Q: The target is a STAS/SEC14 domain-containing protein from Desulfovibrionaceae.

Target sequence: MPVHAAMTRIGDYLFIKSSGDITTIEDGVEYVQAQVAWAREEGVRKLLTDDRDMTISLDYADILALAQYWEQNELATLGLRVAALPPPSSPQGQQAYETAAANRSIVFKVFFDRRQAEDWLRKP

Starting minibinder: DERRVRVWVMSKDGSLDIEFSDRKVKIRFGDREFEYPVDNAFAREKLRSDDIDLRRVRVRRDPDDDDDDRLVVVTLRFRDDDDLEIEVRVRR

Predicted structure:
Amino acid sequence: MPVHAAMTRIGDYLFIKSSGDITTIEDGVEYVQAQVAWAREEGVRKLLTDDRDMTISLDYADILALAQYWEQNELATLGLRVAALPPPSSPQGQQAYETAAANRSIVFKVFFDRRQAEDWLRKP
Amino acid sequence: DERRVRVWVMSKDGSLDIEFSDRKVKIRFGDREFEYPVDNAFAREKLRSDDIDLRRVRVRRDPDDDDDDRLVVVTLRFRDDDDLEIEVRVRR
Repeated sequence: MPVHAAMTRIGDYLFIKSSGDITTIEDGVEYVQAQVAWAREEGVRKLLTDDRDMTISLDYADILALAQYWEQNELATLGLRVAALPPPSSPQGQQAYETAAANRSIVFKVFFDRRQAEDWLRKP
Repeated sequence: DERRVRVWVMSKDGSLDIEFSDRKVKIRFGDREFEYPVDNAFAREKLRSDDIDLRRVRVRRDPDDDDDDRLVVVTLRFRDDDDLEIEVRVRR
């Protein structure tokens, strides 16, 4: 099933509710590019991504490659803060990405509680 | 301010991006853009579903077809007793 998402603005952040399958690095890149485009159009830098209905079938090497890709293209993600709610049955992909992102100055954090994610987004 | 809903669908032939606002529906696919007026559709639940002809756009994969020529369908429609249902029909 192709990746698809609905976006709404909530105050100073975007709420993005996604579904579908990420099976290649290109799928991940295109999804994040859409998020960046929406953030720029809305003039916001805070994103809450609810990915709990997604299936992510990237292995660890793919996740590292994805983090390296965004590190090399840092202008596209500069100044964004992303809080992610991962699929509860398989959070390991986004948790691995969180670790890889932390080593690369990419602001991405995983939460299992929406309120905690929103609280983290409100911090300076 | 305005109540906007955006729906995005990944496609190999170009992403589909649909923006709903209080007055308009904008549909982007590749370099193409379509704009249709939707007069108070979301604010007027009294409007019958047949008053919204925003094209049938449905997100699905036909499990019987290969992906080579398959249409991805995402349908947007307003119903008087239902939640927003999103369908978009694109050719791959």

A: All structures and binding outcomes here are computed predictions rather than measurements.

Q: What does R4E do in a loop near the binder's N-terminus?

A: Predicted binding is sharply reduced. Binder Arg4 forms a salt bridge with target Glu42, whereas the mutant has no reliable placement on the target. The charge reversal probably turns attraction into repulsion. The starting design remains the current lead.

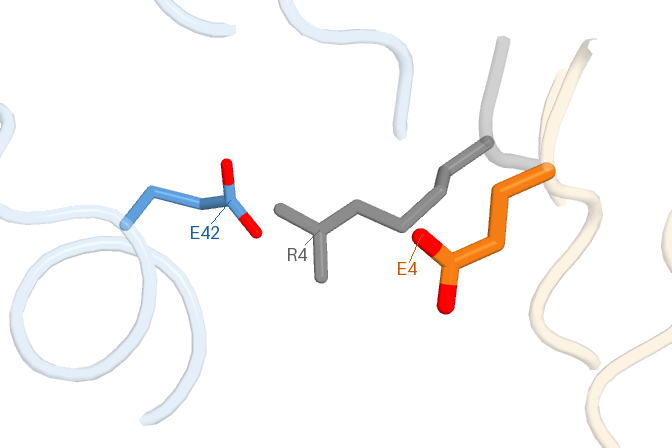
R4E beside target Glu42, with the old side chain gray, the new one orange and target residues blue. These views use one predicted model apiece and draw its polar contacts as dashes; some don't hold up in repeat predictions, and the text doesn't count them.

Q: What about D17N, in the second strand?

A: The modelled interface improves, making this the current lead. Binder Asp17 only grazes target Trp38, and asparagine makes no lasting contact. Elsewhere, binder Arg6 gains a salt bridge to target Glu42, while binder Val5 and Val7 settle against target Thr8 and Ala6. Removing a negative charge may suit this acidic target surface.

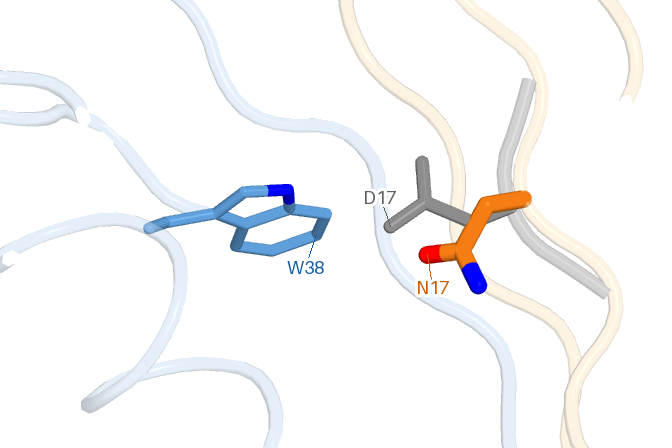
D17N with target Trp38.

Q: How does V9T fare in the first strand?

A: Computed binding goes down steeply, so the mutation is dropped. Binder Val9 rests against target His4, but with threonine no dependable complex emerges. The two side chains are similar in shape, which suggests that the hydroxyl is unwelcome at a nonpolar contact.

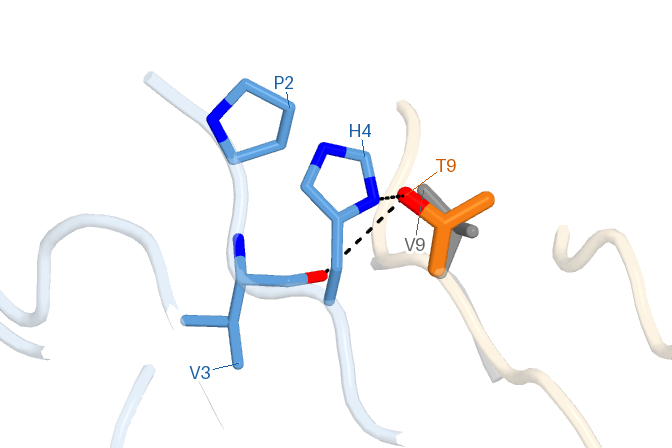
V9T with target Pro2, Val3 and His4.

Q: And R4I, R6S and M10L together?

A: This is a far poorer predicted binder and is discarded. In the current lead, binder Arg4 pairs with target Glu42, Arg6 with target Glu41 and Glu42, and Met10 lies against target Val3, Asp27 and Glu30. The mutant's position is uncertain. Losing both positive charges is a plausible cause, though no single mutation can be blamed.

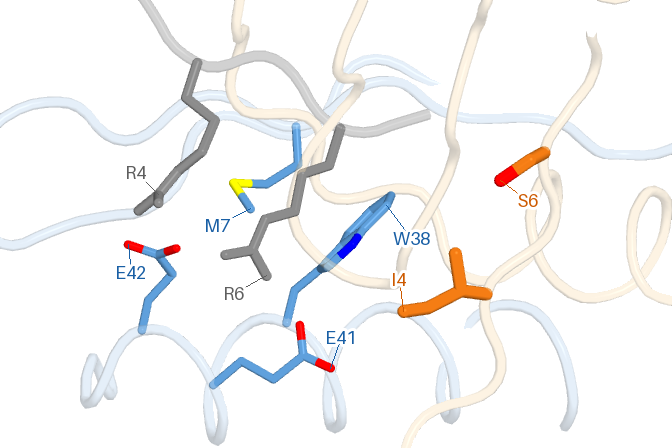
R6S and R4I overlaid on the earlier pose, with target Met7, Trp38, Glu41 and Glu42.

Q: What happens with W8K, in the first strand?

A: It is predicted to be severely damaging and is not kept. Binder Trp8 nestles among target Val3, His4, Glu30, Tyr31, Ala34 and Trp38, with a backbone hydrogen bond to Ala5. The lysine design finds no convincing pose, probably because a slender, charged chain cannot replace a broad ring in this largely hydrophobic site.

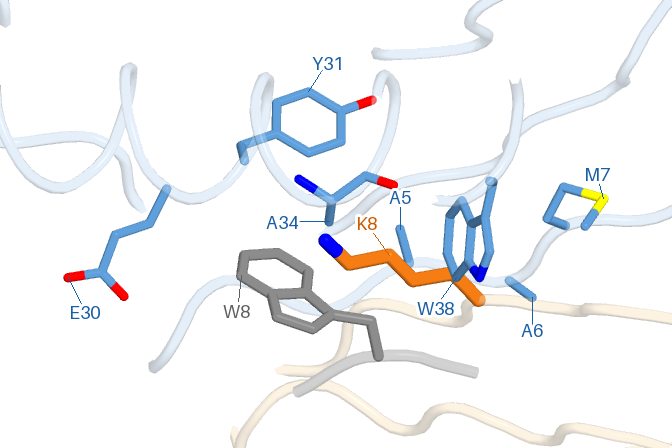
W8K overlaid on the earlier pose, with target Ala5, Glu30, Tyr31, Ala34 and Trp38.

Q: What comes of S15I with L84V, in the second and eighth strands?

A: Predicted binding is improved, and both mutations join the current lead. Binder Ile15 only brushes target Glu30, as serine does. Binder Leu84 touches target His4, whereas Val84 meets target Met1, as binder Phe78 now does too. The Val5 and Val7 contacts lapse. Both new residues are beta-branched and may steady their strands, but their contributions cannot be separated.

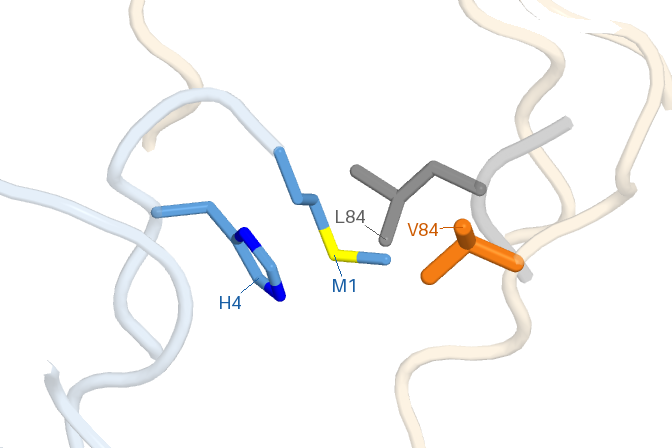
L84V with target Met1 and His4.

Q: How about K46S, in a loop?

A: Computed binding goes down, so the lysine stays. Neither residue holds a contact with the target, and binder Arg4 even gains a hydrogen bond to target Thr8. The contacts do not explain the decline.

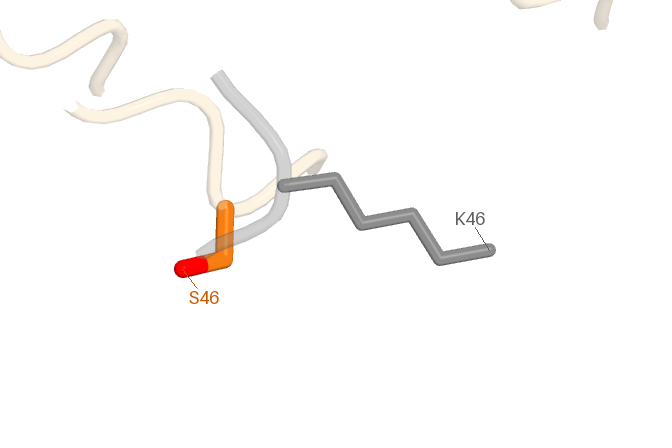
K46S, with no target residue close enough to draw.

Q: What do M10K, D68I and L76F do together?

A: The modelled interface deteriorates, and the set is dropped. Binder Lys10 keeps methionine's backbone hydrogen bond to target Val3 and adds salt bridges to target Asp27 and Glu30. Binder positions 68 and 76 stay off the interface, yet binder Arg6 loses packing against target Glu41, and Phe78 leaves target Met1. Which mutation is responsible is unclear.

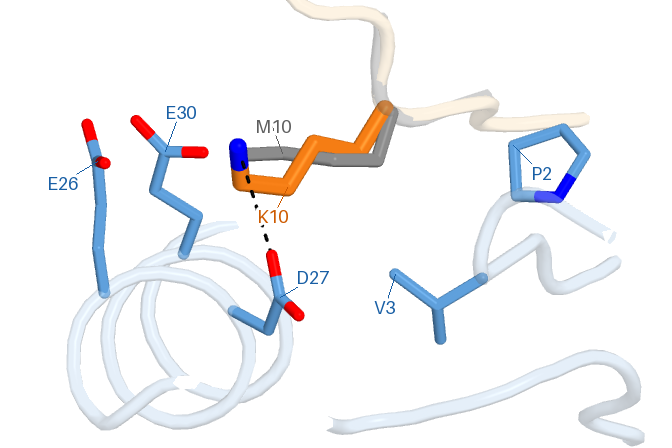
M10K with target Val3, Glu26, Asp27 and Glu30.

Q: And M10K combined with E2P and R55L?

A: This is a much better predicted binder and becomes the current lead. Binder Lys10 again holds the backbone bond, now with salt bridges to target Glu26 and Glu30 that methionine cannot make. Binder positions 2 and 55 make no steady contact before or after.

Binder Asp81 gains a hydrogen bond to the backbone of target Met1, and the Val5 and Val7 contacts return. Meanwhile, binder Arg4 loses its salt bridge, and Phe78 and Val84 release target Met1. Lysine appears to suit the acidic patch, but its mixed results mean the credit belongs to the combination.

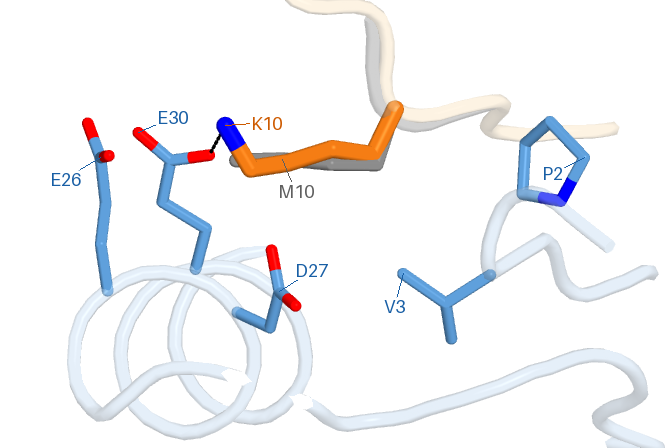
M10K with target Pro2, Val3, Glu26, Asp27 and Glu30.

Q: What follows from L16I, D50G and D69E?

A: Predicted binding is greatly reduced, and none is retained. These positions have no stable target contact in either design, but the binder shifts. Its Leu55 moves onto target His4, Ala5 and Ala6, while its Asp81 loses the bond to target Met1. An indirect effect through the binder's fold seems possible.

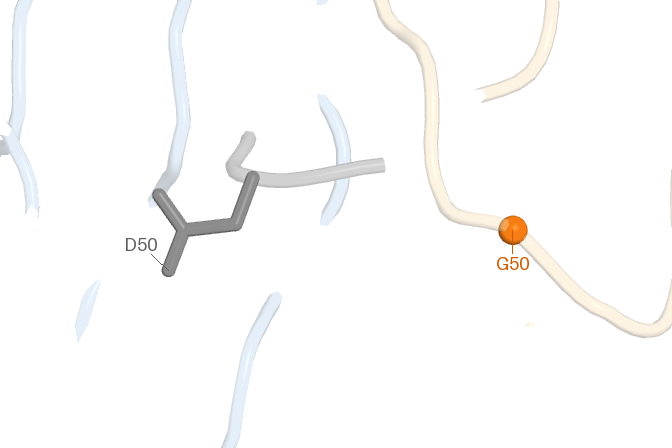
D50G with the old binder overlaid on the new pose and no target residue close enough to draw.

Q: What about the loop mutation S49V?

A: The modelled interface deteriorates badly, so the serine stays. Neither side chain engages the target. Binder Ile86 picks up target His4, but binder Asp81 lets go of target Met1 and Val7 leaves target Ala6. Valine may reshape the loop, with effects that reach the interface.

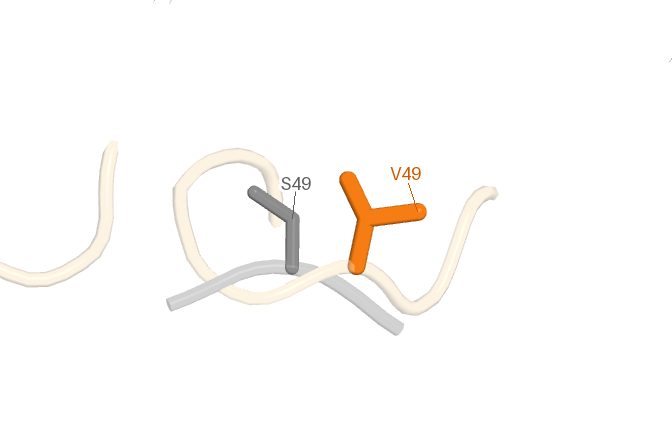
S49V, with no target residue close enough to draw.

Q: How does N17L fare?

A: Predicted binding is essentially unchanged, and the current lead keeps asparagine. Neither residue has a steady target contact, though binder Arg6 adds packing against target Glu42. This fits the idea that being uncharged matters more here than the particular side chain.

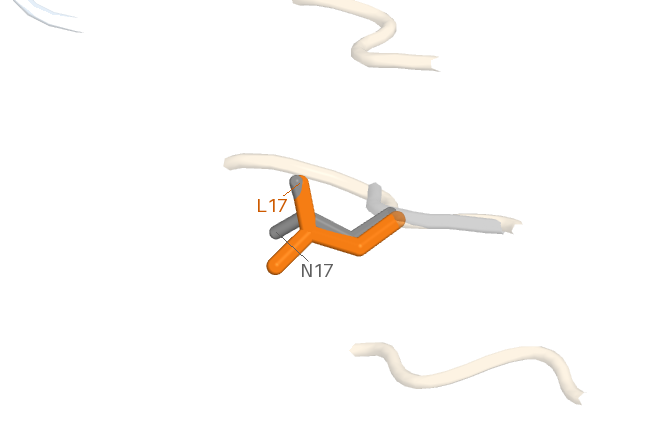
N17L, with no target residue close enough to draw.

Q: What happens with D13N, N17D and D81G?

A: Computed binding goes down heavily, and the set is rejected. Binder Asp81 hydrogen-bonds to target Met1 and touches Pro2, while glycine does neither. Binder positions 13 and 17 remain out of contact, but with Asp17 restored, binder Arg6 loses its salt bridge to target Glu42. Either loss could contribute.

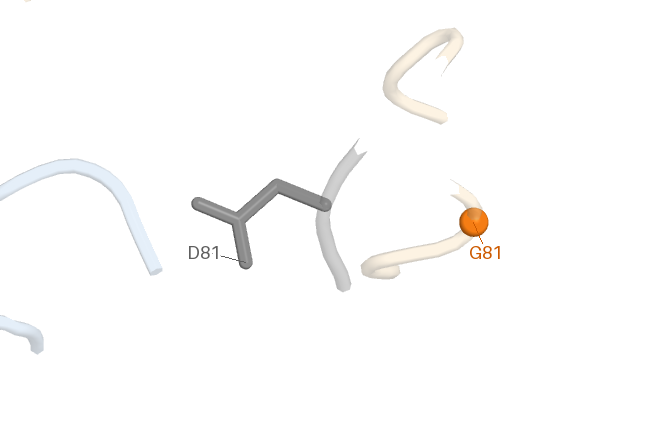
D81G with the old binder overlaid on the new pose and no target residue close enough to draw.

Q: And R4N, V7A and F78P?

A: The trio is predicted to be highly damaging and is set aside. In the current lead, binder Arg4 skims target Met7 and Thr8, Val7 meets target Ala6, and Phe78 meets target Pro2. The mutant cannot be placed reliably. Alanine offers less packing and proline may disrupt the seventh strand, but neither effect is isolated.

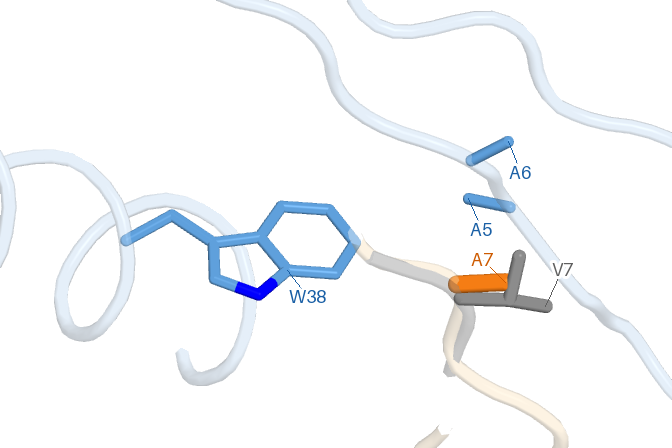
V7A with target Ala5, Ala6 and Trp38.

Q: What do V5A, D82L and V84P bring?

A: They give a far poorer predicted binder and are not adopted. Binder Val5 rests on target Thr8, which alanine scarcely reaches. Binder Asp82 touches target Met1, and Val84 touches target Pro2 and His4, while their replacements lose these contacts. New packing by binder Ile15 and Ile86 apparently cannot compensate.

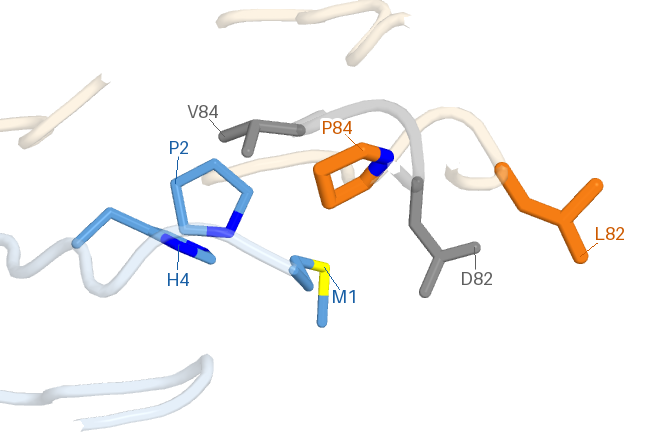
V84P and D82L with target Met1, Pro2 and His4.

Q: How about D22L in a loop with V25I in the third strand?

A: The pair is predicted to be tolerated, with about the same result, so the current lead stands. Both positions stay clear of the interface, which probably explains the indifference.

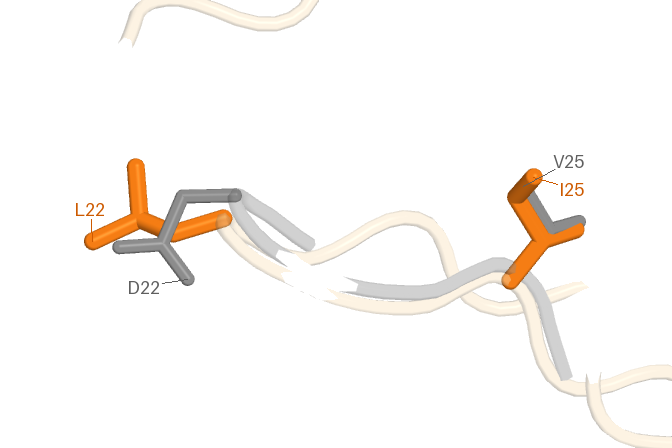
D22L and V25I, with no target residue close enough to draw.

Q: What is the effect of P2E, S49V and D81G?

A: Predicted binding is strongly reduced, and the set is dropped. Binder positions 2 and 49 still lack target contacts, and Gly81 forfeits aspartate's hold on target Met1 and Pro2. Since S49V is predicted to be damaging alone, the glycine need not be the cause.

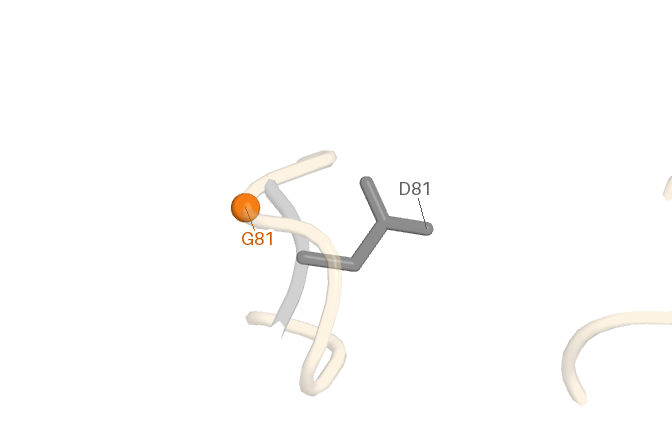
D81G with the old binder overlaid on the new pose and no target residue close enough to draw.

Q: And W8Y, V9Q and D81W?

A: Computed binding goes down drastically, leaving the current lead in place. Binder Trp8 fills the site by target Tyr31 and Trp38, Val9 meets target His4, and Asp81 bonds to target Met1. The mutant has no trustworthy pose. A smaller ring, a polar chain and a bulky loop residue could each be at fault.

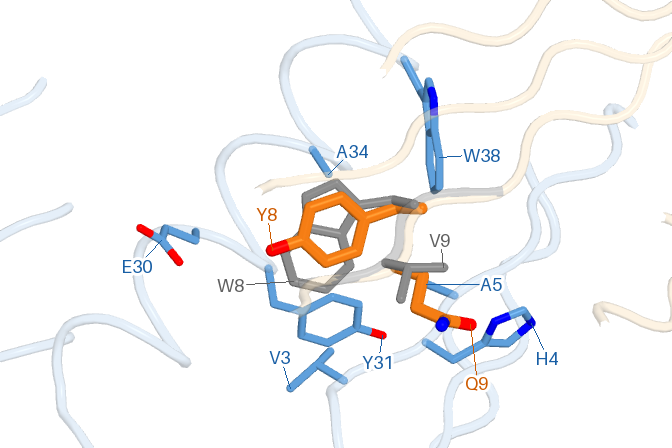
W8Y and V9Q with target Val3, His4, Tyr31, Ala34 and Trp38.

Q: Which design is best overall?

A: The one carrying E2P, M10K, S15I, D17N, R55L and L84V. It is a far better predicted binder than the start, with a confidently modelled interface.

Final sequence: DPRRVRVWVKSKDGILNIEFSDRKVKIRFGDREFEYPVDNAFAREKLRSDDIDLLRVRVRRDPDDDDDDRLVVVTLRFRDDDDVEIEVRVRR

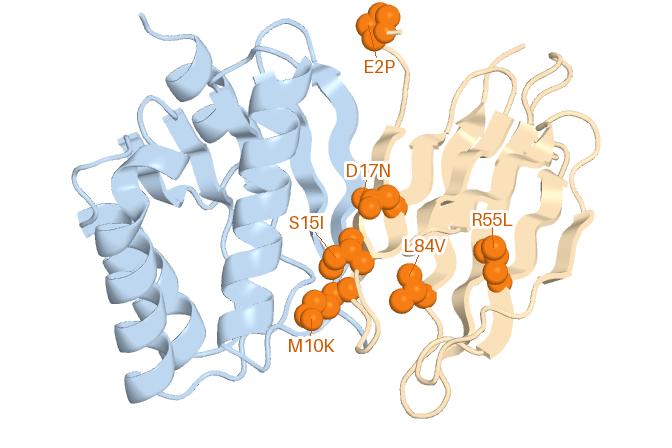
The final complex, with the target pale blue, the binder pale orange and side chains that differ from the start as orange spheres.

Q: What does this target want from a binder?

A: The predictions favor a strand that pairs with the target's N-terminal strand, with backbone bonds from binder positions 6, 8 and 10 to target Met7, Ala5 and Val3. Binder Trp8 supplies a large aromatic ring at the center. On either side, binder Arg6 meets target Glu41 and Glu42, and Lys10, in the right combination, meets target Glu26 and Glu30. Valines at binder positions 5, 7 and 9 add nonpolar packing, while binder Phe78, Asp81, Asp82 and Val84 hold the target's N-terminal end.

The predictions disfavor negative charge at binder positions 4 and 17, lysine at 8 and even a small polar substitution at 9. They also favor keeping binder Lys46 and Ser49, although neither has a steady contact with the target.